# Editing a minibinder against SufU

A phenylalanine sits in a loop of the target, its aromatic ring offering a nonpolar surface next to a helix lined with charged side chains. The protein is SufU, a zinc-dependent sulfurtransferase from Verrucomicrobiota, and the sequence here may cover just one domain.

Target sequence: MEIEELYQEVILDHSRRPRNFGELPDAAVRVHGDNPACGDEIHLAVKFDAGGGLEDIKFTGRGCAISQASASLMTMKLKGKSRKEAVEMLHAFHDLVTNDAGDASKPLGDLRVMKGVRNFPQRVKCAMLPWRAVEQAFEQGAGEATVSTEPT

Starting minibinder, 65 residues: PPEFFRLLTPEQQAALREFLNSDDPRDRRLARLAYDELRRAPGRHPGIREWLMDIIMYRLRQRRR

Here is the predicted structure of the unmutated complex.
């Protein structure tokens, strides 16, 4: 939108040089996520703290600029957060990328650079893919799981 | 690398050129980002090119109204 151009530099940076990119050897849970519509793929690895929050989180994968940037920004934001805080952030981020009047409140911080995605409905699944993987990690609790943005 | 420019459709090439020469500095900034991606690493990050061209084409369609 009005400052969307400035936000693109942040998106490109996180797509080219994603933070928390790599393996997490002692992860409690690993989630493979895909978005067949765009061919996005993410491998999320999560270590939980004693309270069930996100002690550490890393990802690998390949995909469009939006999914990679979303994963990078998400991992930075969610590290150290409780399950409740992470789920609240997921809902806020979903509102940001789907709702023209969505409240992109202060909890999102740098994630607000992604708001232009709402003008591209097909890209919403790209932006949400890493978040769906985190959601599945909480549900799985341990071991390995898969998640897809497409219905069964 | 020069092959990456050929991956743009003629319509996309025209839109990129129009934005590079636009009186609006916001258009020029978007176009410069896309152009720099073409020059720097064509094909290395096709997702970045596709996203930037999506934005440019979206804004072009908006102004044709």
């Amino acid at each position: 939108m009005e400052i969307e151009e400035l936000y693109q530099e942040v998106i490109l940076d996180h797509s080219r040089r994603p933070r928390n990119f790599g393996e997490l050897p002692d992860a409690a849970v690993r989630v493979h996520g895909d978005n067949p519509a765009c061919g996005d793929e993410i491998h999320l690895a999560v270590k939980f703290d004693a309270g069930g929050g996100l002690e550490d989180i890393k990802f690998t994968g390949r995909g469009c600029a939006i999914s990679q940037a979303s994963a990078s920004l998400m991992t930075m934001k969610l590290k150290g957060k409780s399950r409740k805080e992470a789920v609240e952030m997921l809902h806020a981020f979903h509102d940001l990328v789907t709702n023209d009047a969505g409240d992109a409140s202060k909890p999102l911080g740098d994630l607000r650079v992604m708001k232009g995605v709402r003008n591209f409905p097909q890209r919403v699944k790209c932006a949400m893919l890493p978040w769906r993987a985190v959601e599945q990690a909480f549900e799985q609790g341990a071991g390995e799981a898969t998640v897809s943005t497409e219905p069964t | 690398p020069p092959e990456f420019f050929r991956l743009l459709t003629p319509e996309q090439q025209a839109a990129l050129r129009e934005f590079l020469n636009s009186d609006d500095p916001r258009d020029r900034r978007l176009a410069r980002l896309a152009y720099d991606e073409l020059r720097r690493a064509p094909g290395r990050h096709p997702g970045i090119r596709e996203w930037l061209m999506d934005i440019i084409m979206y804004r072009l369609r908006q102004r044709r109204r």

Structures and outcomes alike are computed, so every statement about binding is a prediction and none is a measurement.

Binder helix 3 initially faces the target's E2, E5, E9 and R16. Binder helix 4 lies across the target's Q8, L12, I66 and that phenylalanine, F120. All edits are to the binder, and each variant is built on and compared with the template, the best design so far.

## E37D/R40A/Y58M

E37D/R40A/Y58M ranks worse than the starting design. D37 keeps the salt bridge to target R16, A40 removes a positive charge near target R17, and M58 touches target N119 and F120 as the tyrosine did. With a few contacts even gained elsewhere, the interface offers no clear explanation.

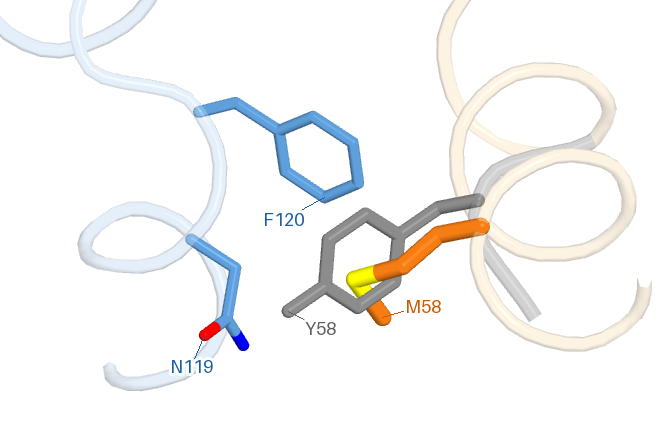
Y58M beside target N119 and F120, with the old side chain gray, the new one orange and target residues blue. In every panel, a dashed line is a polar contact in that particular model; some don't hold up in repeat predictions, and the text doesn't count them.

## E37F/I55R

E37F/I55R underperforms badly in silico, and the model cannot place the binder reliably. F37 has no charge to pair with target R16, while R55 puts a charge where isoleucine lay against target Q8 and F120. Either could be responsible.

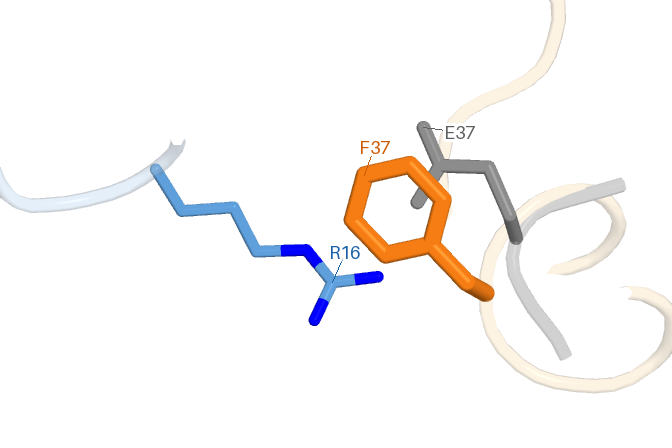
E37F near target R16, with the variant laid onto the template's pose.

## L33H/I48V

By the model, L33H/I48V is much less likely to bind. H33 hydrogen-bonds to target E9, which leucine only leaned against. The smaller V48 keeps target L12 and R16 but loses S15, and binder R29 moves its salt bridge from target E9 to E5. Looser packing may outweigh the new bond.

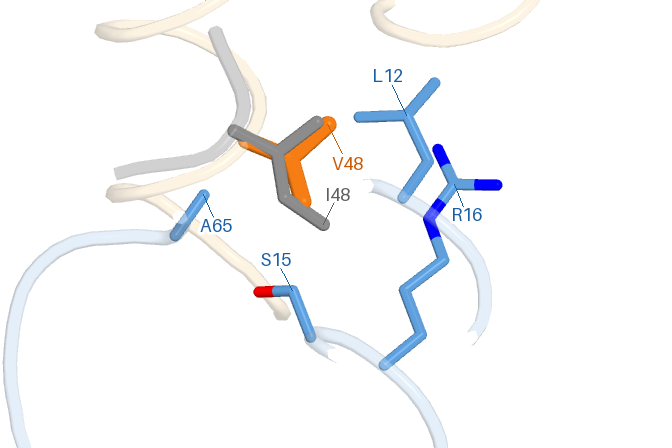
I48V with target L12, S15, R16 and A65.

## G47W/Y58L

G47W/Y58L ranks far worse, with no trustworthy placement. The glycine in helix 4 only grazed target C64 and A65, and a rigid indole may not fit there. L58 also removes the ring that met target N119 and F120, so the cause stays open.

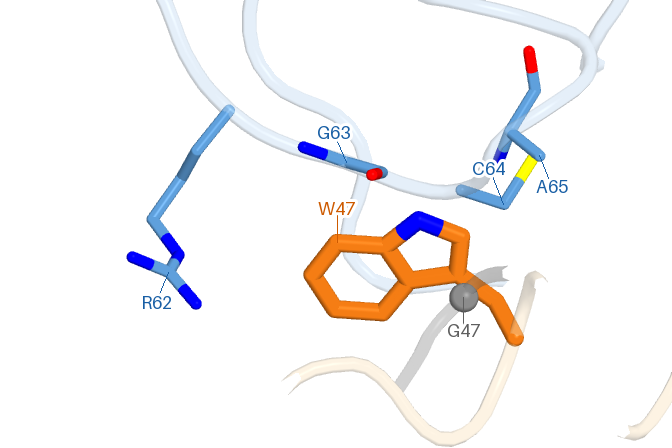
G47W with target R62, G63, C64 and A65.

## L30R/L33F

L30R/L33F falls far below the template in silico, and its binding mode is uncertain. The two helix 3 leucines rested on target E5 and E9. Arginine might be expected to suit that acidic surface, but any benefit is hidden in this pairing with a bulky ring at 33.

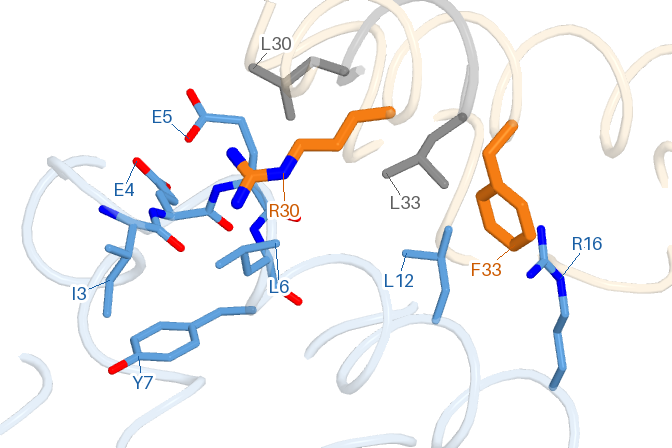
L33F and L30R laid onto the template's pose, with target I3, E4, E5, L6, Y7, L12 and R16.

## I48L/L52N/R59A

The model finds I48L/L52N/R59A far less likely to bind and settles on no reliable complex. Binder I48 and L52 both covered target L12, so the edits reshape one nonpolar contact and make the other polar. A59 also gives up the salt bridge to target E5. The starting design remains the template.

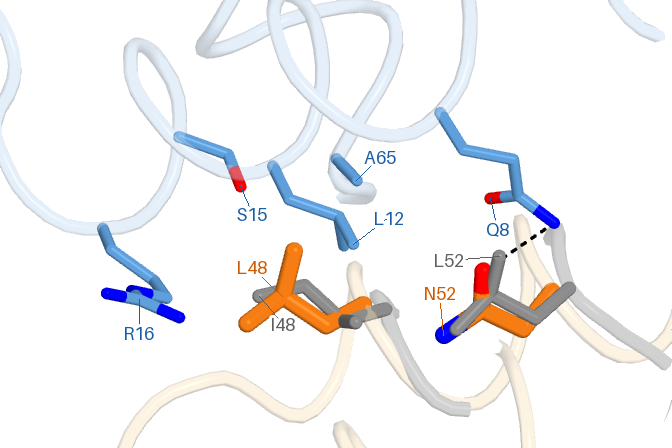
I48L and L52N with target Q8, L12, S15, R16 and A65.

## R29Y/L33M

R29Y/L33M outperforms the starting design in silico and becomes the template. Y29 trades the salt bridge with target E9 for a hydrogen bond, while lying against target M1, E5 and E9. M33 keeps leucine's contact with E9 and also reaches target Q8. Broader coverage of this helix plausibly helps, though neither edit can be credited separately.

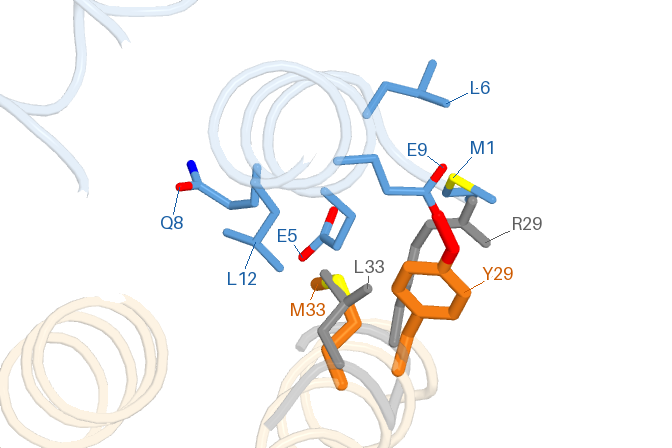
R29Y and L33M with target M1, E5, L6, Q8, E9 and L12.

## R26K/M33N

R26K/M33N ranks worse than the new template. K26 touches target E2 and E5 as arginine did, but the short N33 leaves target Q8 and E9 and only brushes L12 and R16. Binder Y29 also loses target M1, and the bridge from binder R59 to target E5 disappears. Reduced reach at 33 is a plausible cause.

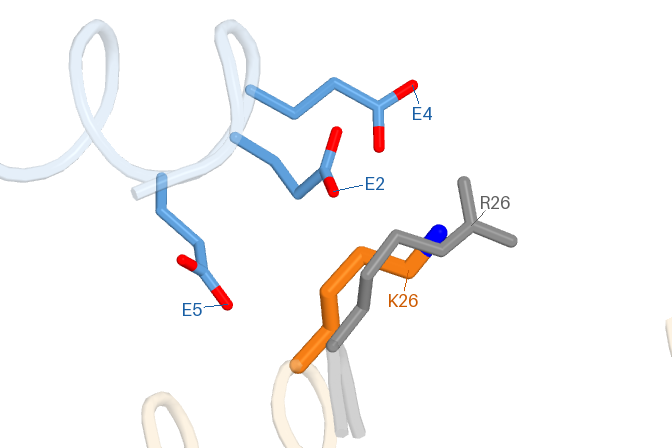
R26K with target E2, E4 and E5.

## W51Y/Y58V

In silico, W51Y/Y58V underperforms by a wide margin and yields no dependable structure. Binder W51 hydrogen-bonded to target Q8 and spanned I66, V117, F120 and R123, a reach tyrosine may not match. V58 meanwhile cannot make the side-chain hydrogen bond that Y58 gave target N119.

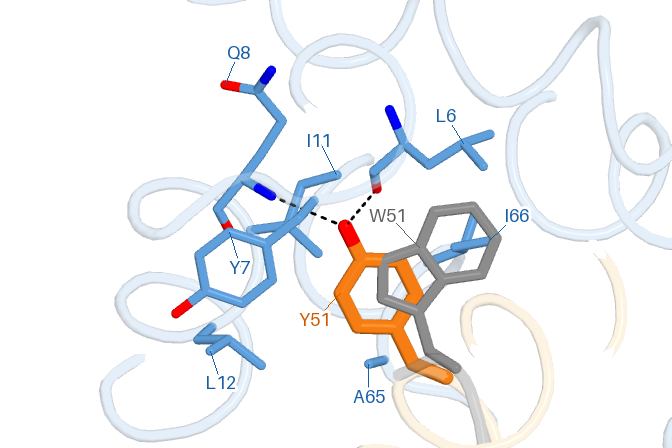
W51Y with target L6, Y7, Q8, I11, L12, A65 and I66.

## E37L/I55L

E37L/I55L ranks far worse, leaving the binder's position unresolved. L55 changes only the branching of a side chain that touched target Q8, whereas L37 abolishes the salt bridge to target R16. The lost charge is the more obvious suspect, but shape could matter too.

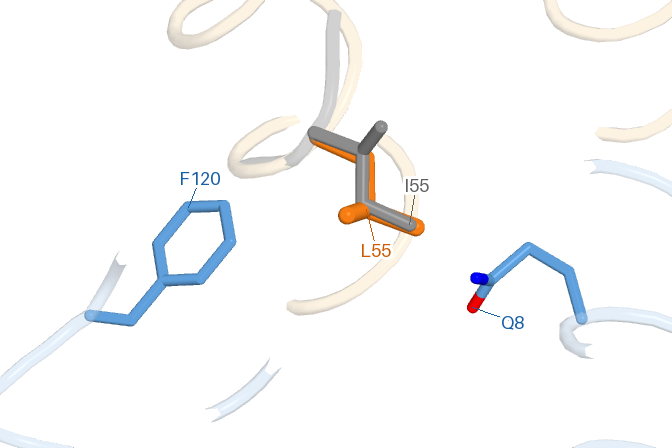
I55L laid onto the template's pose, with target Q8 and F120.

## Y29R/W51Y

Y29R/W51Y is much less likely to bind, by the model, which finds no convincing placement. Position 29 reverts to arginine, removing the ring against target M1, E5 and E9. The starting design docked with that arginine, so suspicion falls on losing the tryptophan beside target I66 and F120.

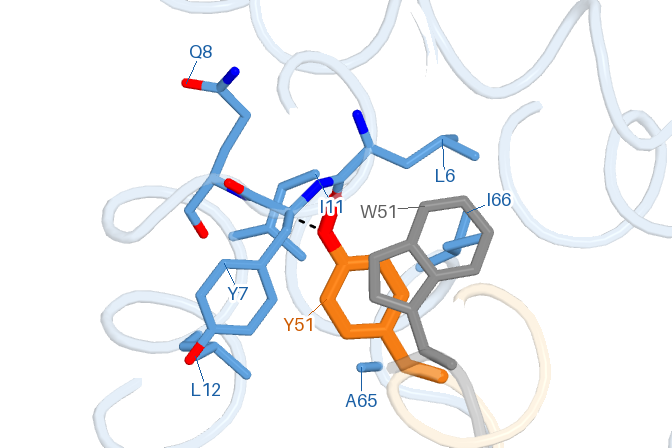
W51Y among target L6, Y7, Q8, I11, L12, A65 and I66.

## M33R/P46S/G47R

M33R/P46S/G47R ranks better and takes over as the template. R33 gives up target Q8 but forms a salt bridge with E9, at the price of sitting near the positive target R16. Where glycine scarcely met the target, R47 lies along C64 and A65 and hydrogen-bonds to the backbone of G63. The loop residue S46, like the proline, makes no lasting contact.

Binder Y29 gains a hydrogen bond to the target E5 backbone but loses M1, and binder W51 loses target R123. The arginines probably drive the improvement, in unknown shares.

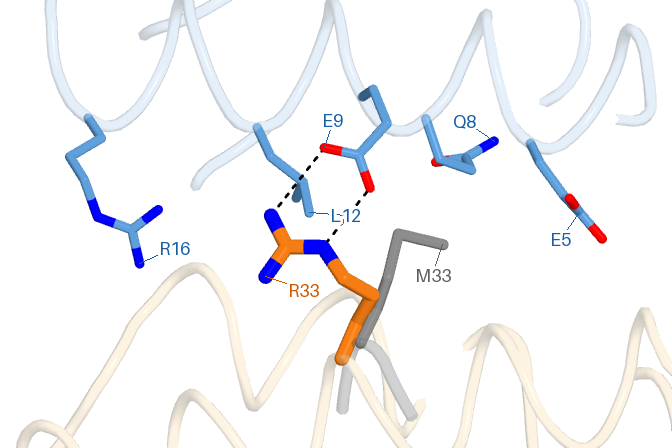
M33R with target E5, Q8, E9, L12 and R16.

## E37T/L52I

E37T/L52I underperforms the new template severely, and the predicted complex is unreliable. Short, neutral T37 cannot form a salt bridge with target R16, and I52 moves a branch point beside target L12. Every variant with an uncharged residue at 37 has lost its placement, though each carried another edit.

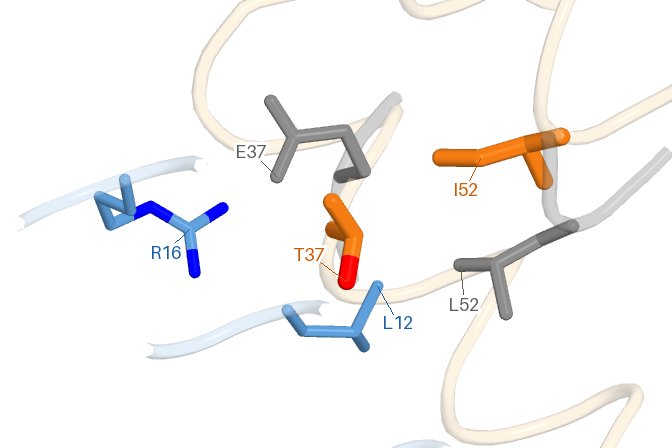
L52I and E37T laid onto the template's pose, with target L12 and R16.

## Y29R/E37D/L52F

Y29R/E37D/L52F ranks far worse. R29 forms a salt bridge with target E5 but surrenders tyrosine's hydrogen bonds and its spread over E5, Q8 and E9. D37 retains target R16, and F52 touches Q8 as well as L12. Binder H45 gains contacts with target S15 and P18 while binder R47 loses G63 and A65, suggesting an unfavorable shift of the binder.

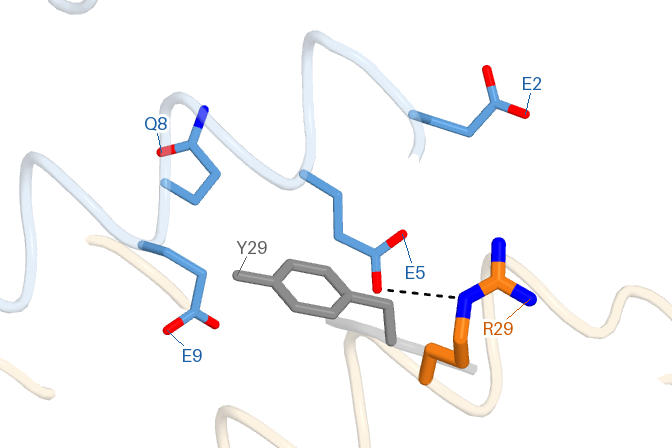
Y29R with target E2, E5, Q8 and E9.

## R47I/I48V

The model rates R47I/I48V far less likely to bind and cannot position it with confidence. Isoleucine has no side-chain donor for the target G63 backbone, and V48 offers less surface to target L12 and R16. Both changes may loosen the start of helix 4.

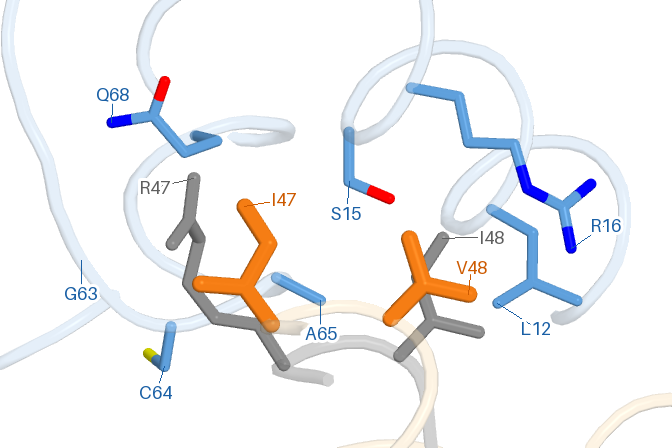
R47I and I48V with target L12, S15, R16, G63, C64, A65 and Q68.

## Y29R/R47A/Y58Q

Y29R/R47A/Y58Q underperforms heavily in silico. R29 again swaps tyrosine's contacts for a bridge to target E5. A47 still touches target C64 and A65 but loses the G63 hydrogen bond. Q58 keeps target F120 and bonds to the N119 backbone, yet no longer rests against that residue. Several modest losses may add up.

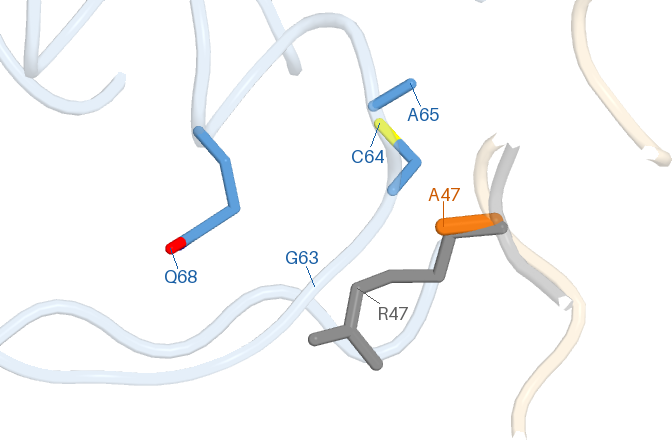
R47A with target G63, C64, A65 and Q68.

## Y29Q/L52W/D54F

Y29Q/L52W/D54F ranks far worse, without a credible binding mode. Q29 removes the ring over target E5, Q8 and E9, and W52 may crowd target L12. F54 could in principle stack with target F120, but it forfeits the aspartate's salt bridge to target R123.

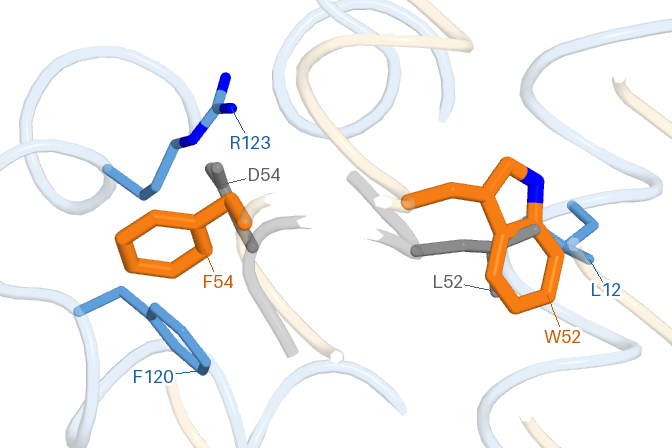
D54F and L52W laid onto the template's pose, with target L12, F120 and R123.

## What the target asks of a binder

The best design carries R29Y, L33R (by way of methionine), P46S and G47R. It ranks better than the start, and the model is confident in its interface.

Final sequence: PPEFFRLLTPEQQAALREFLNSDDPRDRYLARRAYDELRRAPGRHSRIREWLMDIIMYRLRQRRR

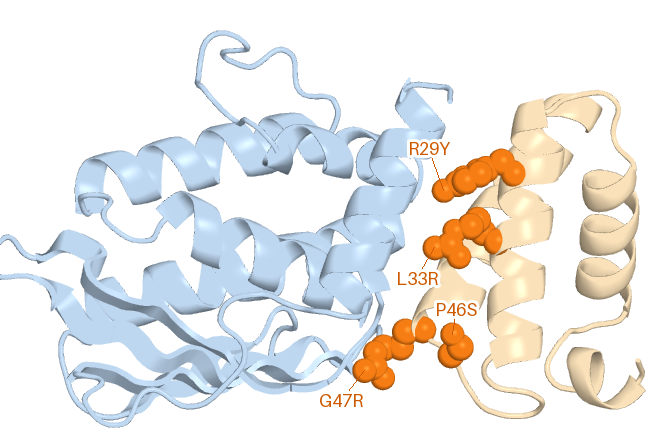
The whole final complex, with the target pale blue, the binder pale orange and side chains that differ from the start as orange spheres.

On binder helix 3, the predictions favor a tyrosine at 29 that both covers and hydrogen-bonds to target E5 and E9, a long, flexible residue at 33 such as arginine to pair with E9, and glutamate at 37 for target R16.

On helix 4, they favor arginine at 47 to reach the target G63 backbone, and the aliphatic I48 and L52 over target L12. Around target F120 they favor W51, I55, Y58 and D54, with the tryptophan also bonding to target Q8, the tyrosine to N119 and the aspartate to R123.

Because edits always came in groups, these preferences are inferences. The predictions argue against neutralizing 37 or 54, shrinking the aromatics at 29, 51 and 58, and putting a short or ring-bearing side chain at 33. Even conservative swaps at 48, 52 and 55 appear only in variants that rank far worse, so the modelled interface seems to depend on exact shape as well as hydrophobicity.